Designing an antibody Fv against YgiN

The target is the quinol monooxygenase YgiN from Microbacterium: MIRTILTFDVPLDRIDSILDAYEREDILQRSMDEAGGVAADISVATDGSGRVLVTALWPDEAAYQRWVDNPFRAESNGRLGELMNGVVGVGQTFRVMSGAEG

The starting Fv, numbered sequentially along each chain (H: marks heavy-chain residues, L: light-chain residues, and target residues have no prefix): VH: QVQLVQSGAEVKKPGASVKVSCKASGYTFTNRWMNWVRQATGQGLEWMGGMWVGTGQTGYAQKFQGRVTMTTNTAISTAYMELSSLRSEDTAVYYCVRVDFNYTPDPDLGWIGPWGQGTLVTVSS VL: QSVLTQPPSASGTPGQRVTISCSGSSSNIGLFSVSWYQQLPGTAPKLLIYSNNRRPSGVPDRFSGSKSGTSASLAIGGLQSEDEADYYCAALDLSGTLSLVFGGGTRLTVL

Structure prediction before any mutation:
Amino acid sequence: MIRTILTFDVPLDRIDSILDAYEREDILQRSMDEAGGVAADISVATDGSGRVLVTALWPDEAAYQRWVDNPFRAESNGRLGELMNGVVGVGQTFRVMSGAEG
Amino acid sequence: QVQLVQSGAEVKKPGASVKVSCKASGYTFTNRWMNWVRQATGQGLEWMGGMWVGTGQTGYAQKFQGRVTMTTNTAISTAYMELSSLRSEDTAVYYCVRVDFNYTPDPDLGWIGPWGQGTLVTVSS
Amino acid sequence: QSVLTQPPSASGTPGQRVTISCSGSSSNIGLFSVSWYQQLPGTAPKLLIYSNNRRPSGVPDRFSGSKSGTSASLAIGGLQSEDEADYYCAALDLSGTLSLVFGGGTRLTVL
Repeated sequence: MIRTILTFDVPLDRIDSILDAYEREDILQRSMDEAGGVAADISVATDGSGRVLVTALWPDEAAYQRWVDNPFRAESNGRLGELMNGVVGVGQTFRVMSGAEG
Repeated sequence: QVQLVQSGAEVKKPGASVKVSCKASGYTFTNRWMNWVRQATGQGLEWMGGMWVGTGQTGYAQKFQGRVTMTTNTAISTAYMELSSLRSEDTAVYYCVRVDFNYTPDPDLGWIGPWGQGTLVTVSS
Repeated sequence: QSVLTQPPSASGTPGQRVTISCSGSSSNIGLFSVSWYQQLPGTAPKLLIYSNNRRPSGVPDRFSGSKSGTSASLAIGGLQSEDEADYYCAALDLSGTLSLVFGGGTRLTVL
């Protein structure tokens, strides 16, 4: 299993617009459906910093590669760019070694 | 398809200024980070600065701060780089370069490209 | 001097595998993906590798990239005479305001 994370810092008054754009484009669900991903979420830091976290869980590298090469990814990213002018994201990729369910 | 087409070669004297243009097509010009990179003959690539076209926010490399100005005309999807107080060591090919960011689920950030075809600026007396 | 460190030259014979290293820092390669460019004399840089290890359409699969920590590597398998060129690594950098940083370039000679 591969976990990917993306964080970006946005002005607090922009957060609702970004969450709305993610929902309007159905980005989380489409990325999982189109690539065979396991789960994805978008979260906002509770400390009032304006940090947004996007995570996704992929069964293997091949699923992650299918998302990166997917035309919907490129199209939705293009539309997001209007809302995300000046916003820089930082990301990481992890191999999941163990987990638990509640 | 995304294309960046630059203005033609220029010959300038020391102390003059040059303004290079870069016309973009195939994408929404205001939604990307536009950058300028130069390369002197036999030398490496050197970042000069970039501009978030939608906001007009610029950042310049320290070496060029005070001599470089980056602007746009969004009505014609064109970016400009002006370099003043030219010296012989400013002789180089100047490229515009788009950077495309990812804001979707995955960590892959910052596509560098495409590049313009380059504009030779020669500074000689 | 370049922000990313590459060897100034590399060489190989046809059919060999050659690697070119690129060393950066936590503010660039440690945070952002690495791109690699091929530059033939008198031409603009051509994208070979993006996102650390991905090839654009039209780039042969004998070109491959990898990243580990703050370093990256370009590998060229099945070396051919037309691979003789300059190769640059590039990444974003956040040590100050956002910028683009490049390696100093590696001149590859095919012997």

All structures and outcomes here are computed, and none has been confirmed by experiment.

1. Does H:Tyr103 to Ser help or hurt predicted binding? It hurts badly. In the reference, so far the starting design, this CDR-H3 tyrosine lies against Leu80, Met84 and Val87, its hydroxyl bonding to the backbone of the last two. Serine probably cannot span that distance, and the mutant has no reliable pose.

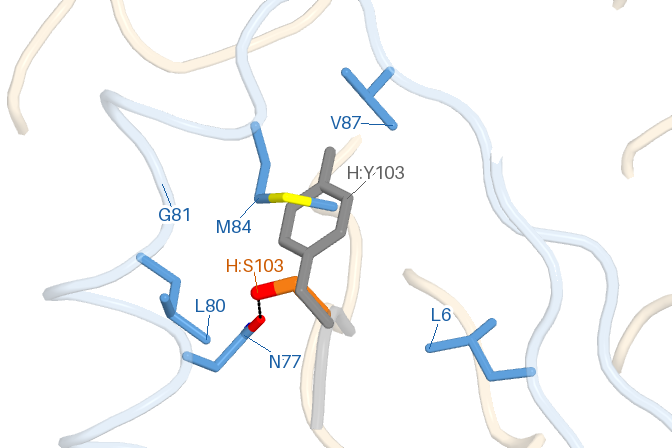
H:Tyr103 to Ser near Leu80, Met84 and Val87, with the old side chain gray, the new one orange and target residues blue. Dashes in these pictures mark polar contacts in a single prediction; only those that persist from model to model count as bonds in the text.

2. What is the prediction for H:Tyr103 to Thr with L:Arg54 to Gly: tighter, looser or the same? Much looser, again without a trustworthy pose. Threonine lacks the ring, and glycine cannot supply the CDR-L2 arginine's hydrogen bond to Gln65 or contact with Val68. Their shares cannot be separated.

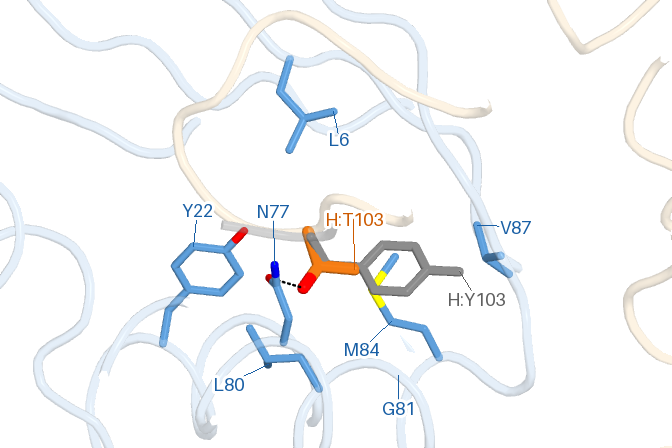
H:Tyr103 to Thr near Tyr22, Leu80, Met84 and Val87.

3. Is modelled binding tighter or looser after H:Asp108 to Ser? Looser. The CDR-H3 aspartate forms a salt bridge with Arg73, whereas serine only grazes Tyr64 and Val68. H:Asn102 gains a hydrogen bond to Arg73, apparently too little compensation in this loop.

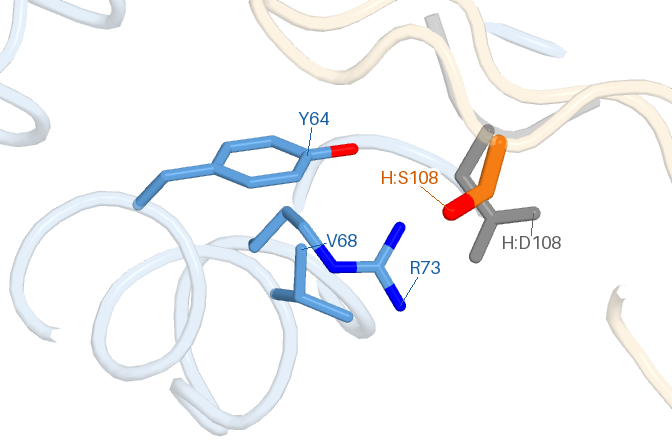
H:Asp108 to Ser beside Tyr64, Val68 and Arg73.

4. Does the mutant with H:Asn31 to Tyr and H:Tyr103 to Gly lose predicted affinity? Yes, a great deal, and its placement is uncertain. The CDR-H1 asparagine normally rests on Gly81 and Glu82, but removing the side chain at H:103 could alone explain the loss.

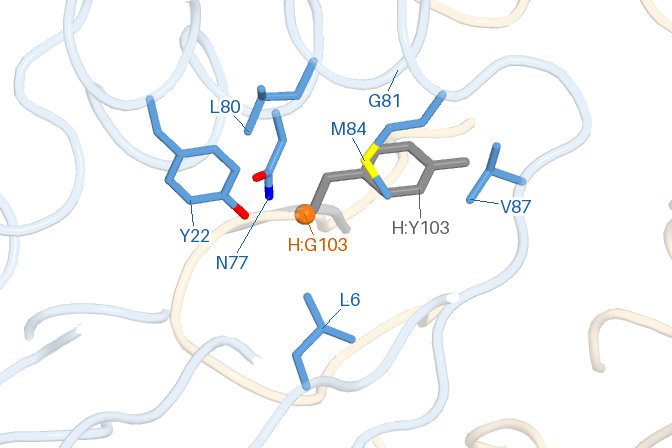
H:Tyr103 to Gly near Leu80, Met84 and Val87.

5. Do H:Tyr103 to Ser, H:Asp106 to Glu, H:Pro107 to Leu and L:Leu31 to Ala help or hurt modelled binding? They hurt severely, leaving no dependable pose. In the reference, H:Asp106 pairs with Arg73, H:Pro107 meets Thr4, Tyr64, Gly91 and Gln92, and L:Leu31 is peripheral. The serine is damaging alone, so little follows about the others.

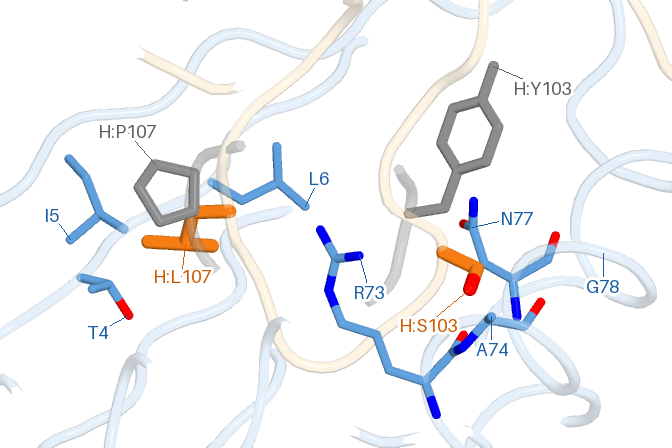
H:Tyr103 to Ser and H:Pro107 to Leu, laid onto the reference pose, with Thr4, Leu6 and Asn77.

6. What is the computed verdict on H:Thr104 to Gly? Looser binding. Threonine presses on Trp67 and Asn77, while glycine makes only glancing contacts. Its neighbors also let go of Leu80 and Tyr22, suggesting that a side chain here steadies the loop.

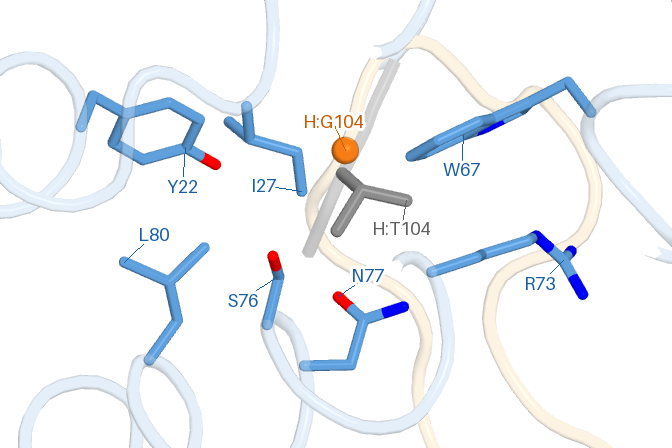
H:Thr104 to Gly among Tyr22, Trp67, Asn77 and Leu80.

7. Tighter or looser predicted binding after L:Leu94 to Phe? Neither, really. The larger CDR-L3 side chain firms up a faint contact with Val88, but H:Leu109 loses Val90, perhaps cancelling the gain.

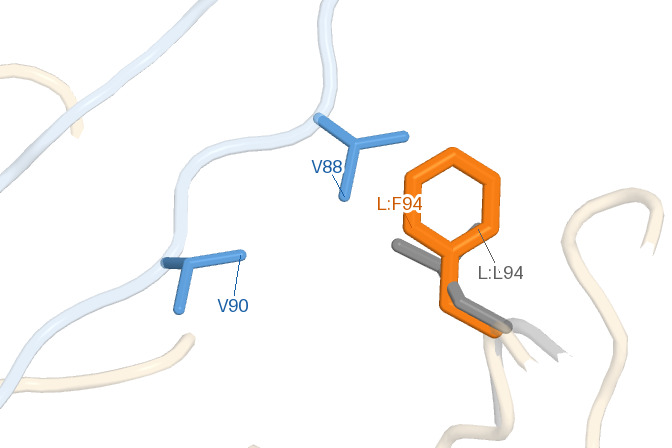
L:Leu94 to Phe beside Val88 and Val90.

8. Do H:Thr104 to Asn, H:Pro105 to Leu, H:Asp108 to Gly and H:Trp111 to Ile together cost predicted affinity? No, affinity rises, and this mutant becomes the reference. The asparagine hydrogen-bonds to Ser76 and the Arg73 backbone. Leucine trades proline's contacts with Tyr22 and Ile27 for Leu28, Trp58 and Trp67, keeping Val54. H:Gly108 and H:Ile111 make no lasting contact. Better polar and hydrophobic fit plausibly outweighs the lost salt bridge, though no mutation is isolated.

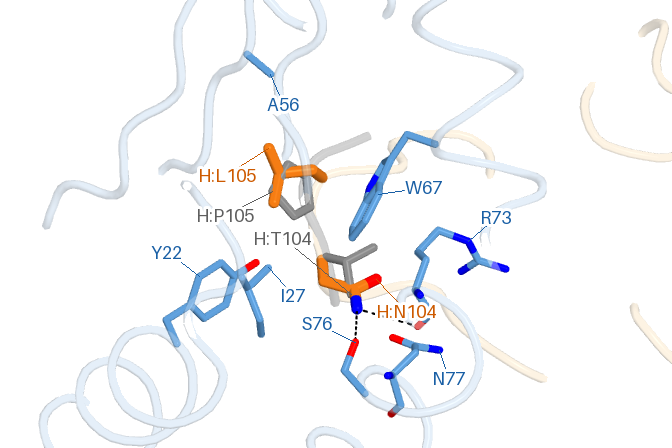
H:Pro105 to Leu and H:Thr104 to Asn among Ile27, Trp67, Arg73 and Ser76.

9. Does H:Leu109 to Gln help or hurt computed binding? It helps, and is carried forward. In the current loop, leucine has no stable contact, while glutamine lies against Gly89 and Val90. A longer side chain with a polar tip may suit this stretch, where backbone is accessible.

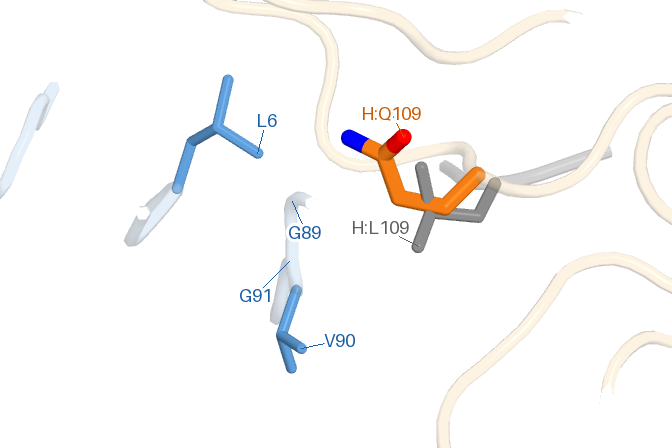
H:Leu109 to Gln near Leu6, Gly89 and Val90.

10. Is binding with H:Thr55 to Gln and L:Leu98 to Ile expected to be tighter, looser or the same? About the same, so neither is kept. The CDR-H2 glutamine adds hydrogen bonds to Asn85, and isoleucine covers Val88 as leucine does. H:Asn104 loses Leu80, which may offset the new bonds.

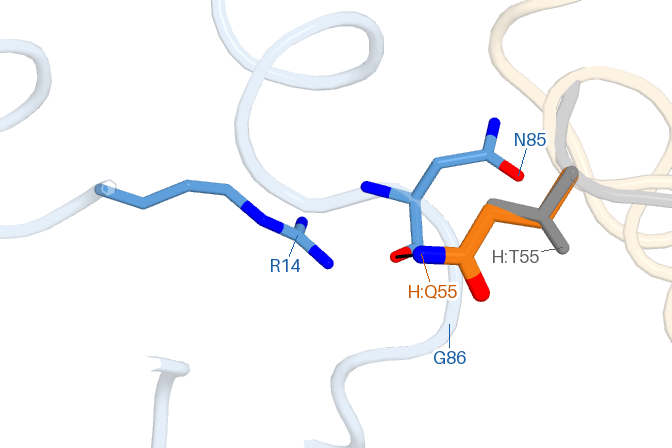
H:Thr55 to Gln near Arg14, Asn85 and Gly86.

11. Tighter or looser modelled binding after H:Asn31 to Thr, H:Arg32 to Ala, H:Tyr103 to Phe and H:Leu105 to Arg? Far looser. H:Arg105 abandons the hydrophobic pocket and sits by the like-charged Arg73. Phenylalanine keeps the ring contacts but loses the bonds to Val87 and Asn77. The CDR-H1 mutations shed a bond to Gly78 and a marginal contact, so the CDR-H3 pair seems the likelier cause.

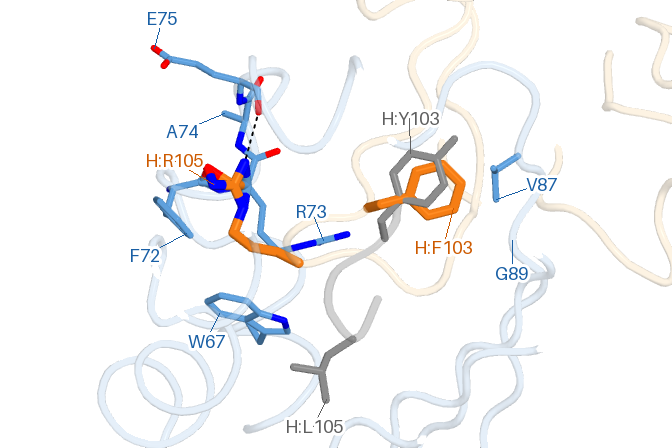
H:Leu105 to Arg and H:Tyr103 to Phe, with the reference laid onto the new pose, near Trp67, Arg73 and Val87.

12. Does the mutant with H:Gly108 to Asp and H:Ile112 to Lys lose predicted affinity? No, it gains, and replaces the reference. The restored aspartate merely brushes Tyr64, without its former salt bridge, and neither residue at H:112 holds the target. The contacts do not explain this gain.

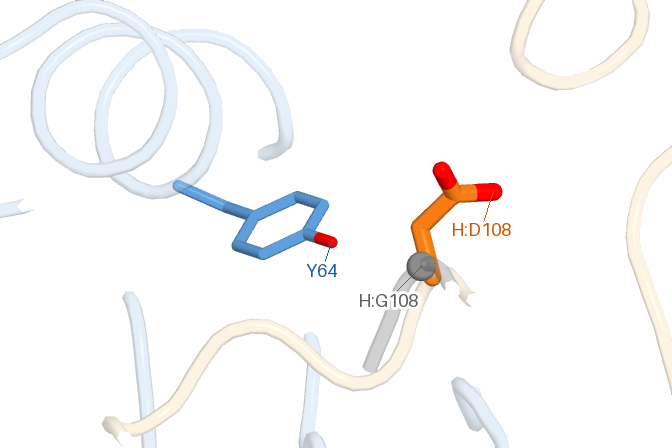
H:Gly108 to Asp beside Tyr64.

13. Do H:Leu105 to Met and H:Gln109 to Tyr help or hurt expected binding? They hurt greatly. Methionine stays in the pocket but exchanges Tyr22 and Trp67 for Ile27 and Ser31. Tyrosine adds contacts with Leu6 and Val90, while H:Trp52 loses Asn85. Altered shape may shift the loop, but the contacts hardly account for so large a drop.

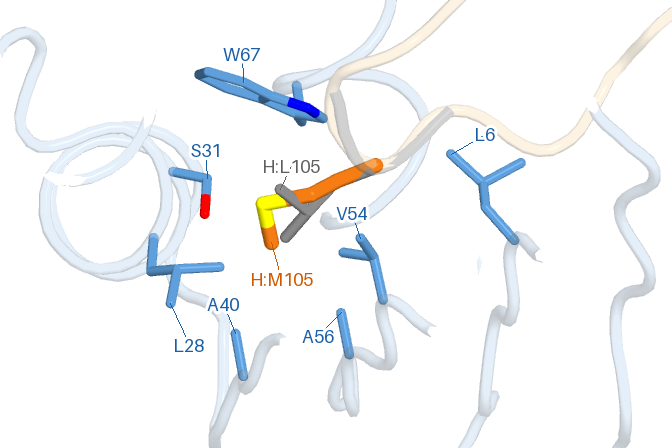
H:Leu105 to Met among Leu28, Ser31, Val54 and Trp67.

14. What is the prediction for H:Asn102 to Gly? Looser binding. Asparagine hydrogen-bonds to Arg73, whereas glycine only skims Leu6 and Asn77. H:Pro107 also loses Gln92, so both the missing bond and added flexibility may matter.

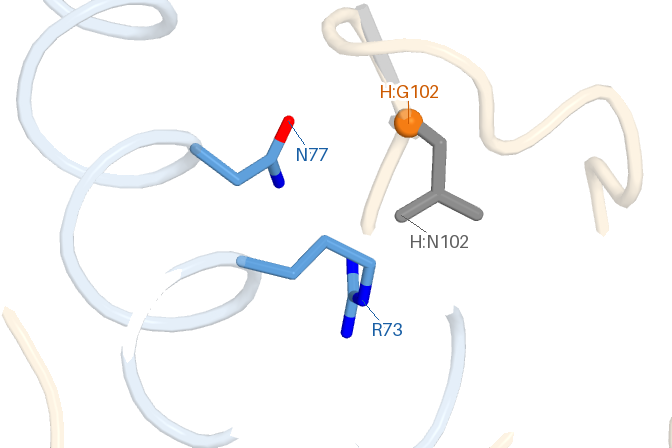
H:Asn102 to Gly near Arg73 and Asn77.

15. Tighter or looser computed binding after H:Asn31 to Met, H:Gly54 to Leu, H:Tyr103 to Asp and H:Asp108 to Asn? Much looser, with no credible pose. Aspartate would bring charge into the tyrosine's hydrophobic site. The reference's bonds from H:Asn31 to Gly78 and H:Gly54 to Asn85 are also at risk, so the cause is uncertain.

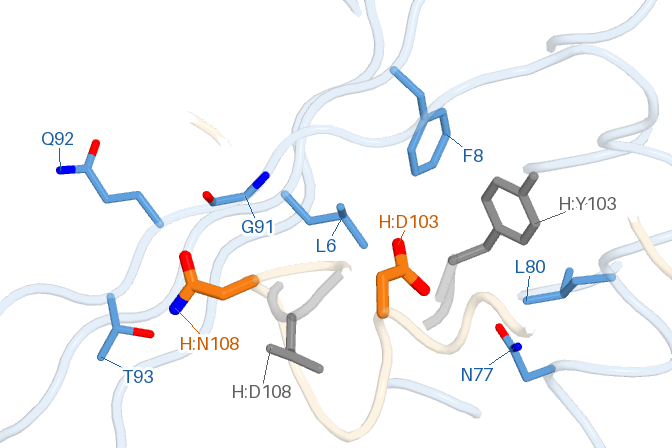
H:Tyr103 to Asp and H:Asp108 to Asn, laid onto the reference pose, with Phe8, Leu80 and Gln92.

16. Do H:Thr55 to Arg, H:Tyr103 to Asn, H:Asp106 to Asn and L:Leu94 to Asn cost predicted affinity? Yes, heavily. H:Asn103 still makes hydrogen bonds but gives up packing on Leu80, Gly81 and Val87. H:Asn106 keeps a bond to Tyr64 but cannot form the Arg73 salt bridge, H:Arg55 approaches the positive Arg14, and L:Asn94 drops a faint contact. Several of these probably contribute.

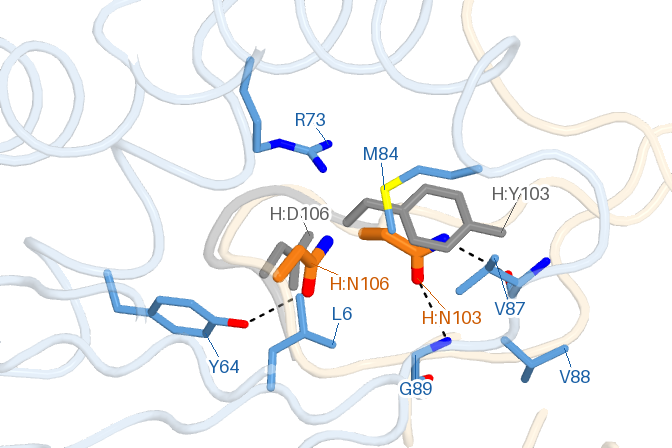
H:Tyr103 to Asn and H:Asp106 to Asn near Tyr64, Arg73, Met84 and Val87.

17. Do H:Thr28 to Ile and H:Asn102 to Arg help or hurt modelled binding? Neither, and the reference stands. The CDR-H1 isoleucine gains contacts with Gly78 and Arg79. The new arginine lies against Arg73 despite their like charges, and H:Asp106 loses its salt bridge. Gains and losses may balance.

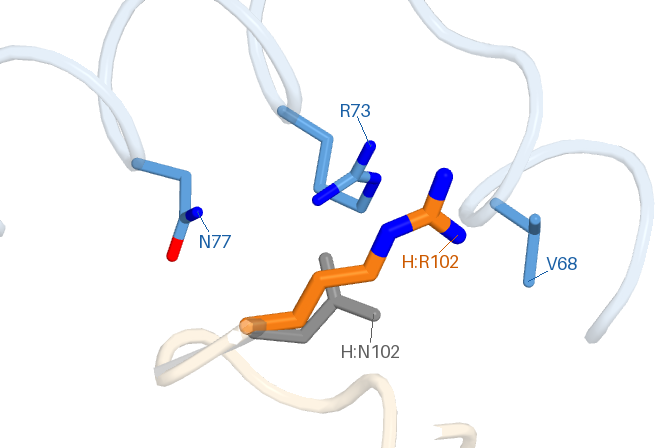
H:Asn102 to Arg near Val68, Arg73 and Asn77.

18. Is predicted binding with H:Pro107 to Ser tighter, looser or the same? About the same, and it is not kept. Serine replaces much of proline's packing with hydrogen bonds to Tyr64 and the Ile5 backbone, apparently an even trade.

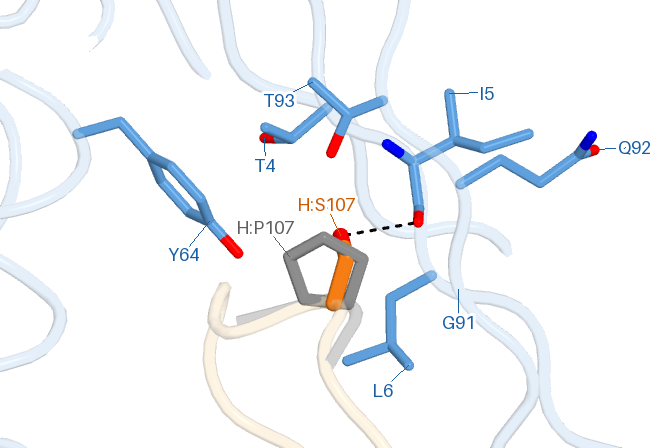
H:Pro107 to Ser near Thr4, Ile5, Tyr64 and Gly91.

The best design is mutant 12, predicted to bind far better than the start. It carries H:Asn104, H:Leu105, H:Gln109, H:Ile111 and H:Lys112, with H:Asp108 restored.

Its sequence is: VH: QVQLVQSGAEVKKPGASVKVSCKASGYTFTNRWMNWVRQATGQGLEWMGGMWVGTGQTGYAQKFQGRVTMTTNTAISTAYMELSSLRSEDTAVYYCVRVDFNYNLDPDQGIKGPWGQGTLVTVSS VL: QSVLTQPPSASGTPGQRVTISCSGSSSNIGLFSVSWYQQLPGTAPKLLIYSNNRRPSGVPDRFSGSKSGTSASLAIGGLQSEDEADYYCAALDLSGTLSLVFGGGTRLTVL

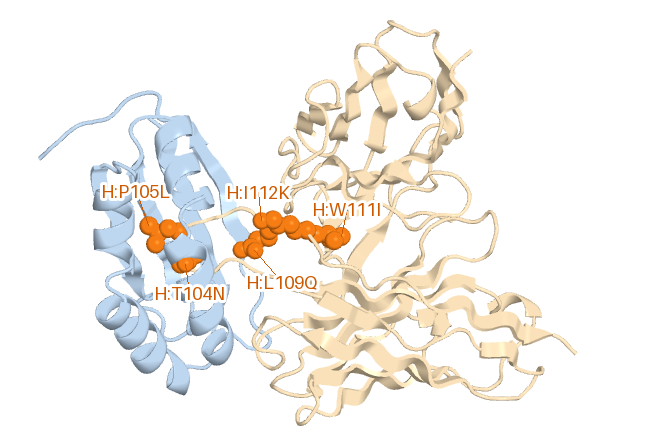
The final complex, with the target pale blue, the binder pale orange and side chains that differ from the start as orange spheres.

The predictions favor an interface carried by CDR-H3. Above all they favor tyrosine at H:103, with its ring against Leu80, Met84 and Val87 and its hydroxyl reaching the backbone. Every mutant replacing it fares far worse, although only serine is tested alone. The best loop also has asparagine at H:104 bonding to Ser76, leucine at H:105 in the pocket around Leu28, Val54 and Trp67, and glutamine at H:109 against Gly89. H:Asn102 and H:Asp106 supply a hydrogen bond and a negative charge to Arg73, while H:107 accepts proline or serine.

Around this core, CDR-H1 and CDR-H2 hold Gly81, Glu82 and Asn85, and the light chain meets Val88, Gln65 and Asp69; added contacts at this rim bring no clear predicted gain. The models argue against glycine at H:102 or H:104 and serine at H:108, and, less directly, against charge in the hydrophobic sites at H:103 and H:105 or pairing H:Met105 with H:Tyr109.